# A minibinder for a phage gp6-like head-tail connector protein

The target is a phage gp6-like head-tail connector protein from Hyphomicrobiales, or possibly one domain of it.

Target sequence: MTMPVTVAEAKMHLRVEDDLEDAYITGLIETATDYVESVGVASATPVAPAVRHAVLLLVAHFYENRSAAGEQPSNAIAFGVNALLAPHREATL

The site is mostly helical, with alanines and prolines lying among larger hydrophobic residues and a few polar ones. The binder has 93 residues and meets this surface mainly through its first two helices.

Starting binder sequence: SNNLVSIKDIIEILIQILKFVQEKVKNGEKLSRSEQRVIIAILRFLLESAIEEGASQDVVDYIKELIRLLKEDTPDLYKIIEIIIKAIKDLKN

Predicted complex (target, then binder):
Amino acid sequence: MTMPVTVAEAKMHLRVEDDLEDAYITGLIETATDYVESVGVASATPVAPAVRHAVLLLVAHFYENRSAAGEQPSNAIAFGVNALLAPHREATL
Amino acid sequence: SNNLVSIKDIIEILIQILKFVQEKVKNGEKLSRSEQRVIIAILRFLLESAIEEGASQDVVDYIKELIRLLKEDTPDLYKIIEIIIKAIKDLKN
Repeated sequence: MTMPVTVAEAKMHLRVEDDLEDAYITGLIETATDYVESVGVASATPVAPAVRHAVLLLVAHFYENRSAAGEQPSNAIAFGVNALLAPHREATL
Repeated sequence: SNNLVSIKDIIEILIQILKFVQEKVKNGEKLSRSEQRVIIAILRFLLESAIEEGASQDVVDYIKELIRLLKEDTPDLYKIIEIIIKAIKDLKN
């Protein structure tokens, strides 16, 4: 499985109870996953727990800051993602 | 296959947090509110992992104290560094 987080998991993390935004939240998960891959973590199966948590951190950030979706995350969020991903970094260069 | 990280991964993630806080001190900077929130979120994940992985009670207590300190308006970064180092040393034993 290459997708680290389900829509249901993301909704639980966001405390969203209805289905009105499922397509939007799916897009946020895809954006967050793309970011994680761009910083040197391969889509691996099974999904490492730290990778799942990094994706959830990003999804929450983008959900709360909708104008920032598709942009670089804040320095604080980027640090948190990188810290969680440190055990799983690929050698890319 | 579980949702938690290994002791080795906990150590690596704590080292990333340590380096981040040490750099703040070196530059005469404080943690922003966003940085505090992100570090707390990571520490809660690590706490859950430490308990399930059977880390010592001292490690569990260190992580709880870090979370408590980071909830203060202006956390004492020297104390945070001290406690992170103690947690890492205990985890390596």

At the start, binder helix 1 runs along target F79, A83, L84, A86 and P87. Helix 2 covers target A76, I77, F79, G80 and L84 and reaches across to P49, A50 and H53.

All structures and effects on binding described here are computed, not measured. Each step is compared with the working design, meaning the best variant up to that point, and changes always refer to binder residues.

## Around target H53 and the neighbouring helix

Step 1, E35→Y/F45→L, leaves predicted affinity about the same, so the starting sequence remains the working design. Binder E35 touches target A76, whereas tyrosine also reaches N75 and F79. Binder F45 lies against target P49, A50, H53 and L84, and leucine keeps only H53. New hydrogen bonds join the binder's N3 backbone to target H53 and binder D9 to target H88. The gains may offset the loss of the ring.

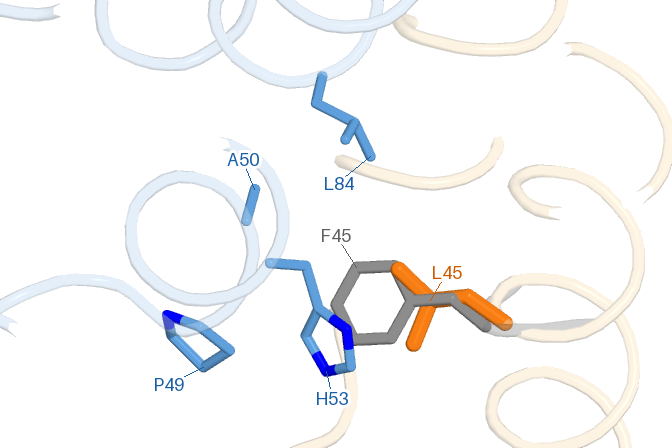
Binder F45→L beside target P49, A50, H53 and L84, with the old side chain gray, the new one orange and target residues blue. These views use one predicted model apiece and draw its polar contacts as dashes; some don't hold up in repeat predictions, and the text doesn't count them.

In step 2, Q16→L/F45→S is predicted to bind far worse. Binder Q16 starts against target A83 and A86, but the variant cannot be placed reliably, so its contacts are unknown. Serine is probably too small and polar to replace F45, though the two changes are not separated.

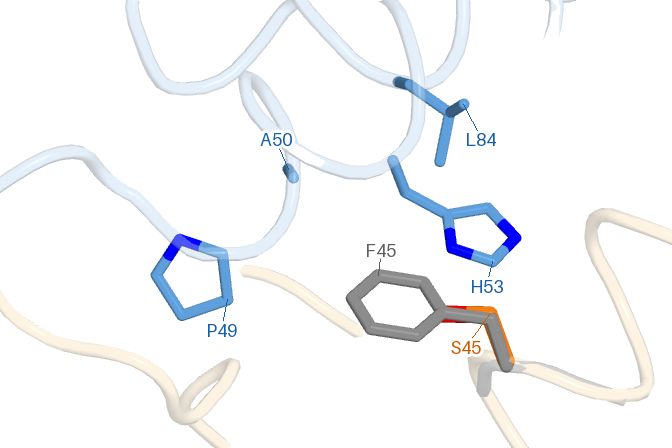
Binder F45→S, laid onto the earlier design's pose, with target P49, A50, H53 and L84.

Step 3 makes I13→T/F45→H, and the modelled interface deteriorates sharply. Again the binding position is uncertain. Binder I13 normally rests on target A83, L84 and P87, sharing L84 with binder F45. Making both side chains more polar plausibly weakens one continuous hydrophobic patch.

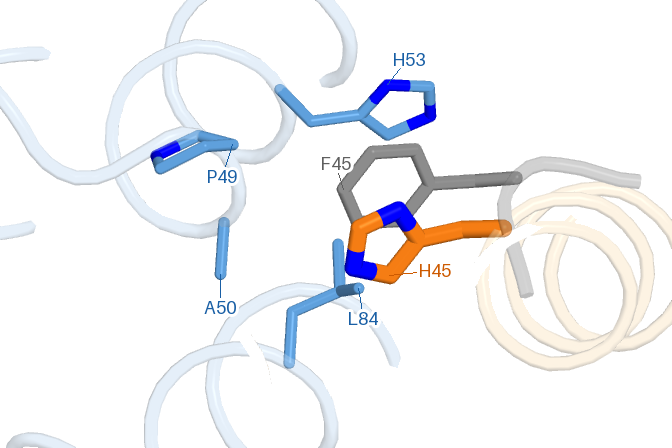
Binder F45→H with target P49, A50, H53 and L84.

With I17→E/A41→V in step 4, predicted affinity decreases steeply. Binder I17 only grazes target F79, as binder A41 does target H53, and the variant yields no dependable model of the complex. Such slight contacts do not explain the loss, although a charge at position 17 might disturb the binder's own fold. None of these variants is kept.

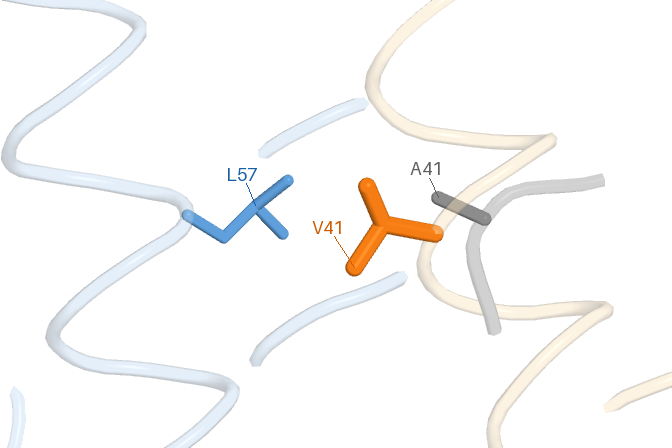
Binder A41→V near target L57.

Step 5 is A41→Y alone, and the modelled interface improves. Where alanine hardly reaches the target, tyrosine lies against target H13 and L57 and forms a hydrogen bond with H53. Its ring probably fills unused space while its hydroxyl suits the polar histidine nearby. Y41 enters the working design.

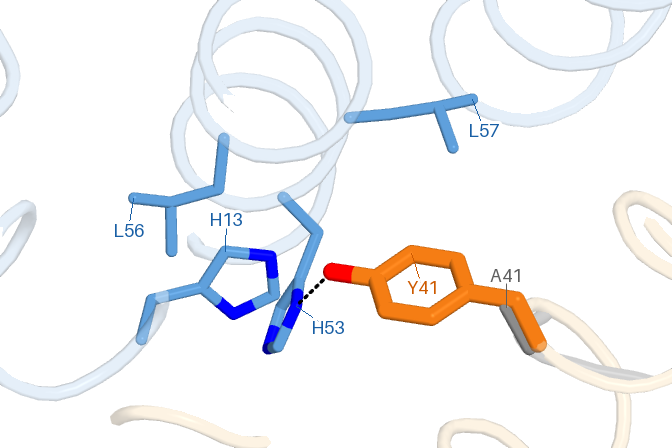
Binder A41→Y among target H13, H53, L56 and L57.

## The edge at target S74

The step 6 variant, L4→M/S34→E, is superior by the score, and both changes are carried forward. Binder position 4 remains at the fringe of target P49. Binder S34 scarcely meets target A76, while the longer glutamate rests against it and hydrogen-bonds to S74 in a target loop. The contacts suggest E34 as the contributor, but it is not tested alone.

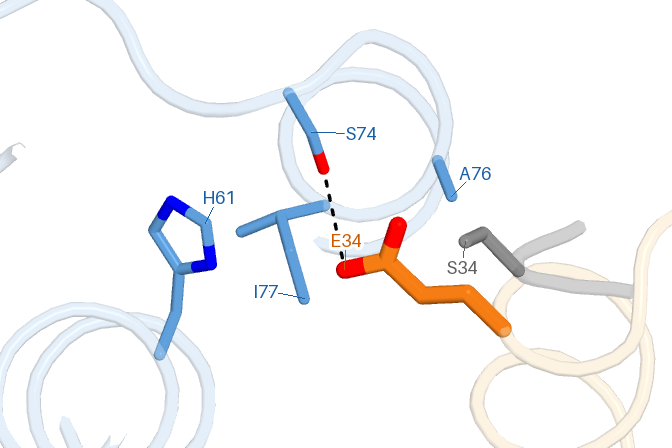
Binder S34→E with target H61, S74, A76 and I77.

## Helix 1 along target F79 to P87

Step 7, M4→K/Q16→L, is predicted to bind worse and is dropped. Lysine is as peripheral as methionine, and binder L16 keeps target A83 but lets go of A86. Binder E12 picks up A86, while binder I13 loses target L84 and binder I39 loses target F79. A small shift in how the helices sit may be responsible.

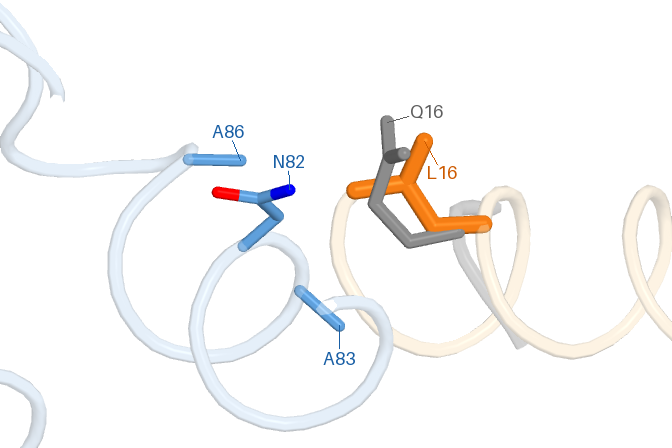
Binder Q16→L with target N82, A83 and A86.

Step 8 introduces I13→R/F45→Y, and predicted affinity decreases. Binder R13 retains the isoleucine's partners and adds hydrogen bonds to target H88 and the backbone of A83 and L84. Binder Y45 keeps the phenylalanine's contacts. Among other adjustments, binder Q16 loses target A86 and binder I39 loses target F79. The new bonds may not repay the cost of removing polar groups from water.

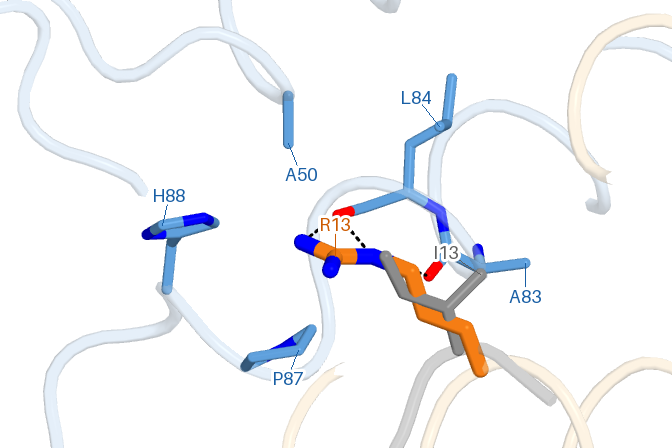
Binder I13→R with target A50, A83, L84, P87 and H88.

Under I13→K/Q16→M, step 9, the modelled interface deteriorates greatly. Binder K13 bonds to the backbone of target A83 and touches L84 but gives up P87, which binder E12 also loses. Binder M16 adds target N82 to the glutamine's contacts. A charge on this nonpolar patch is the likelier problem, though the pairing leaves that open.

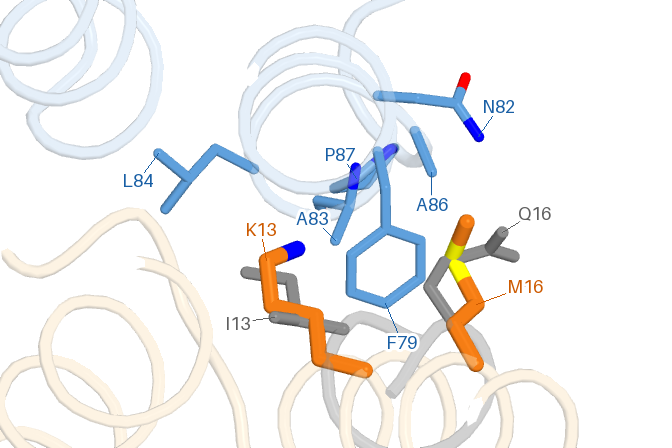
Binder I13→K/Q16→M with target F79, N82, A83, L84, A86 and P87.

Step 10 combines I13→R/E35→D and is inferior by the score. Arginine again bonds to the backbone of target A83 and L84, while the shortened binder D35 almost loses target A76. Binder I42 trades target L84 for F79, and binder Q16 leaves target A86. Either change could contribute.

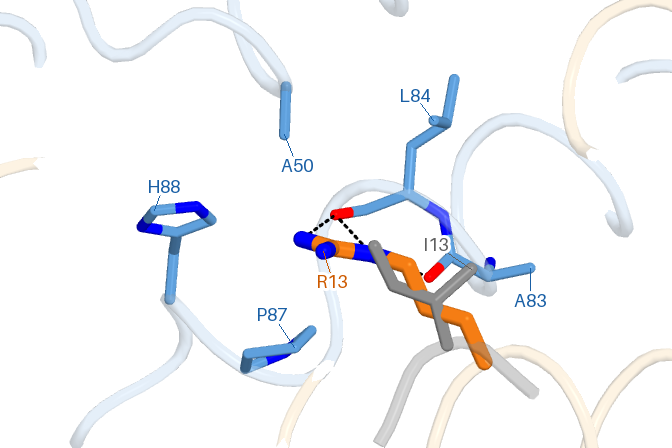
Binder I13→R beside target A50, A83, L84, P87 and H88.

In step 11, I13→S by itself decreases predicted affinity. Serine hydrogen-bonds to the backbone of target A83 but no longer covers A83, L84 and P87 as isoleucine does. This isolated change suggests that hydrophobic bulk is worth more here than a hydrogen bond. The working design is still that of step 6.

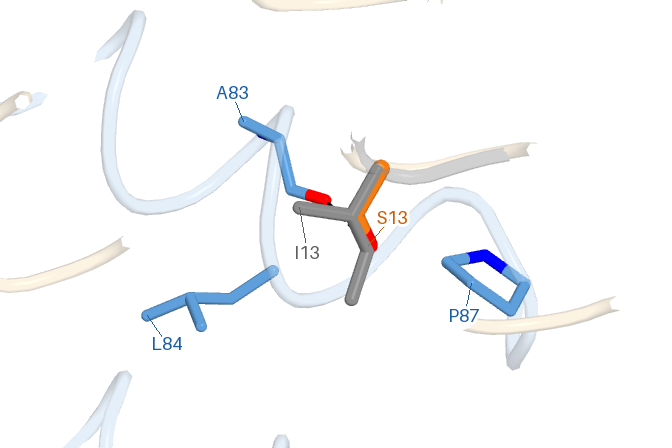
Binder I13→S with target A83, L84 and P87.

Step 12, F20→N, is about level by the score and is not adopted. Asparagine touches target F79 just as phenylalanine does, so binder position 20 appears not to need a large hydrophobic ring.

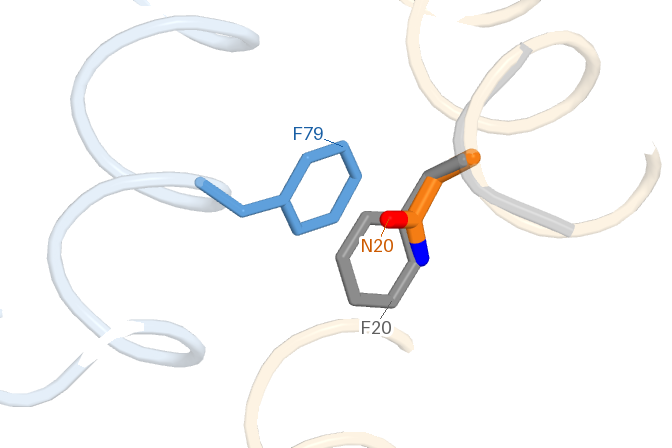
Binder F20→N next to target F79.

The pair in step 13, E12→V/F20→H, is predicted to bind better and joins the working design. Binder V12 keeps the glutamate's contact with target P87 and adds A86, while binder H20 stays on target F79. A compact nonpolar side chain plausibly suits alanine and proline better than a carboxylate does, although the histidine may share the credit.

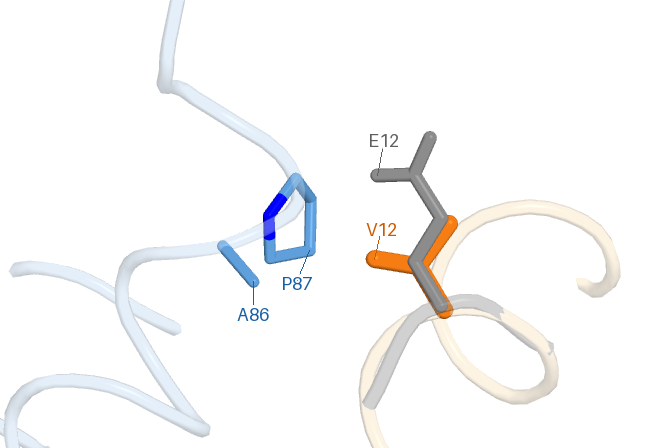
Binder E12→V with target A86 and P87.

Step 14 applies M4→R/I13→A, and the result is far inferior by the score. Binder position 4 still only skims target P49. Binder A13 loses target L84 and P87 and hardly reaches A83, and binder Y41 no longer rests against target H53. As with serine, the missing bulk at position 13 is the probable cause. Neither change is kept.

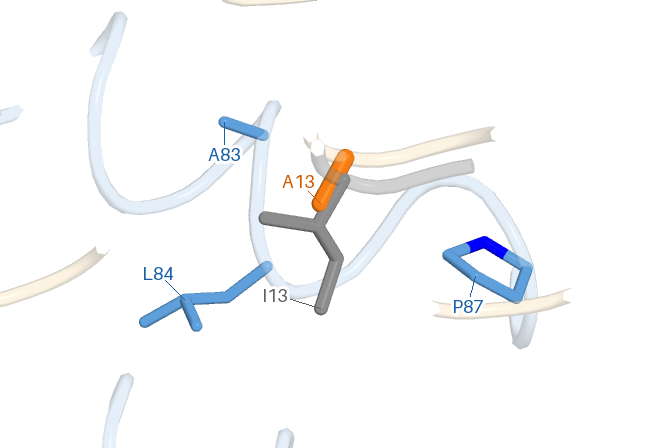
Binder I13→A with target A83, L84 and P87.

With M4→Y/Q16→V in step 15, predicted affinity increases, and both changes are retained. Binder Y4 stays marginal to target P49, binder V16 holds target A83 but not A86, and binder V38 gains target F79. Leucine at position 16 has the same partner in step 7 with the opposite outcome, so the direct contacts do not explain this gain.

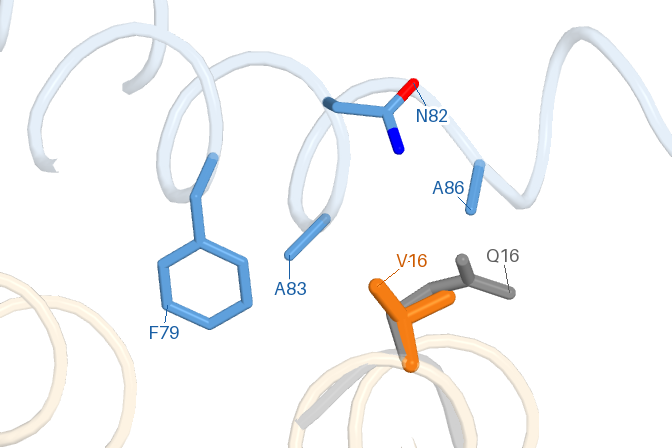
Binder Q16→V with target F79, N82, A83 and A86.

## Helix 2 across the middle of the site

Step 16 makes H20→F/F45→L, and the modelled interface deteriorates. Binder position 20 touches target F79 either way, but binder L45 keeps only target H53, abandoning P49, A50 and L84. Binder V38 also leaves target F79, and binder Y41 stops resting against H53. Leucine is tolerated in step 1, perhaps because Y35 compensates there. The working design keeps H20 and F45.

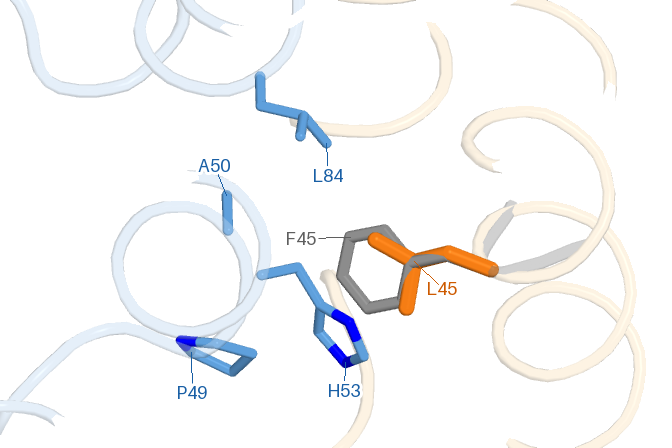
Binder F45→L with target P49, A50, H53 and L84.

Step 17, D9→Y/F45→S, is predicted to bind worse and is set aside. Binder Y9 meets target P87 as aspartate does, while serine retains only target H53. The hydrogen bond from binder Y41 moves to the backbone of H53, and binder V38 loses target F79. Removal of the ring at position 45 is again the likely cost.

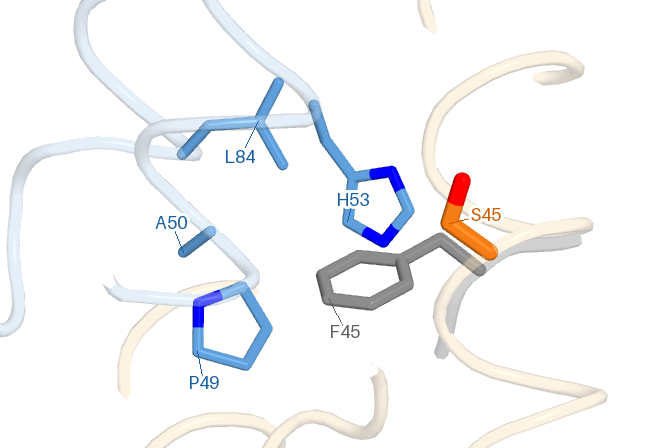
Binder F45→S with target P49, A50, H53 and L84.

For N3→D/V38→M in step 18, predicted affinity decreases sharply. The hydrogen bond from binder N3 to target R52 becomes a salt bridge. Binder M38 keeps target L57, I77 and F79 but exchanges A76 for G80, and binder Y41 loses its close fit against target H53. Methionine may be too long for this space, but neither change is isolated, and both are discarded.

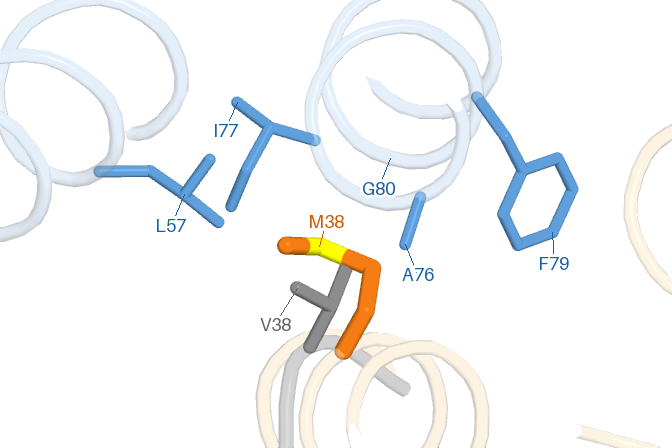
Binder V38→M with target L57, A76, I77, F79 and G80.

## The whole interface

The best design overall is the one from step 15, which differs from the start by L4→Y/E12→V/Q16→V/F20→H/S34→E/A41→Y. It is predicted to bind far better than the starting design, and its interface is modelled with confidence.

Final binder sequence: SNNYVSIKDIIVILIVILKHVQEKVKNGEKLSREEQRVIIYILRFLLESAIEEGASQDVVDYIKELIRLLKEDTPDLYKIIEIIIKAIKDLKN

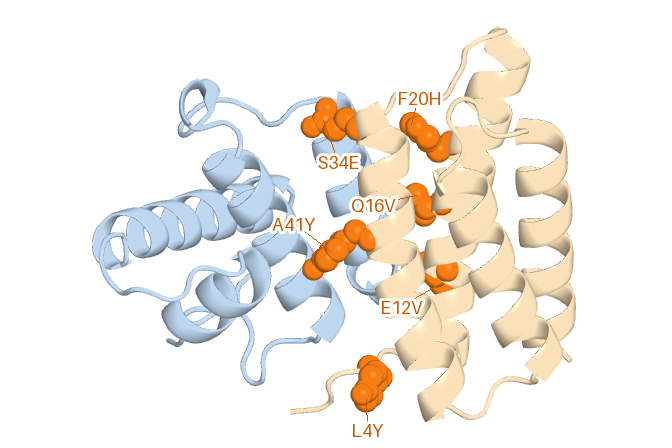
The final complex, with the target pale blue, the binder pale orange and side chains that differ from the start as orange spheres.

The predictions favor a hydrophobic centre, with isoleucine at binder position 13 against target A83 and P87, and phenylalanine at 45 spanning target P49, A50, H53 and L84. Binder V38, I39 and I42 extend this surface along helix 2. Tyrosine at binder position 41, reaching target H13, H53 and L57, is the only improvement shown by a single change.

Around that centre, the evidence comes mostly from paired changes. The favored designs carry valines at binder positions 12 and 16, facing the target's alanines and P87, and a glutamate at 34 that bonds to target S74. Binder position 20 accepts polar side chains, and position 4 makes little contact with any residue tried there.

The predictions disfavor variants with small, polar or charged residues at binder position 13, even when they add hydrogen bonds, and generally those with a smaller or more polar residue at 45. More tentatively, they also weigh against a longer side chain at 38 or a charge at 17.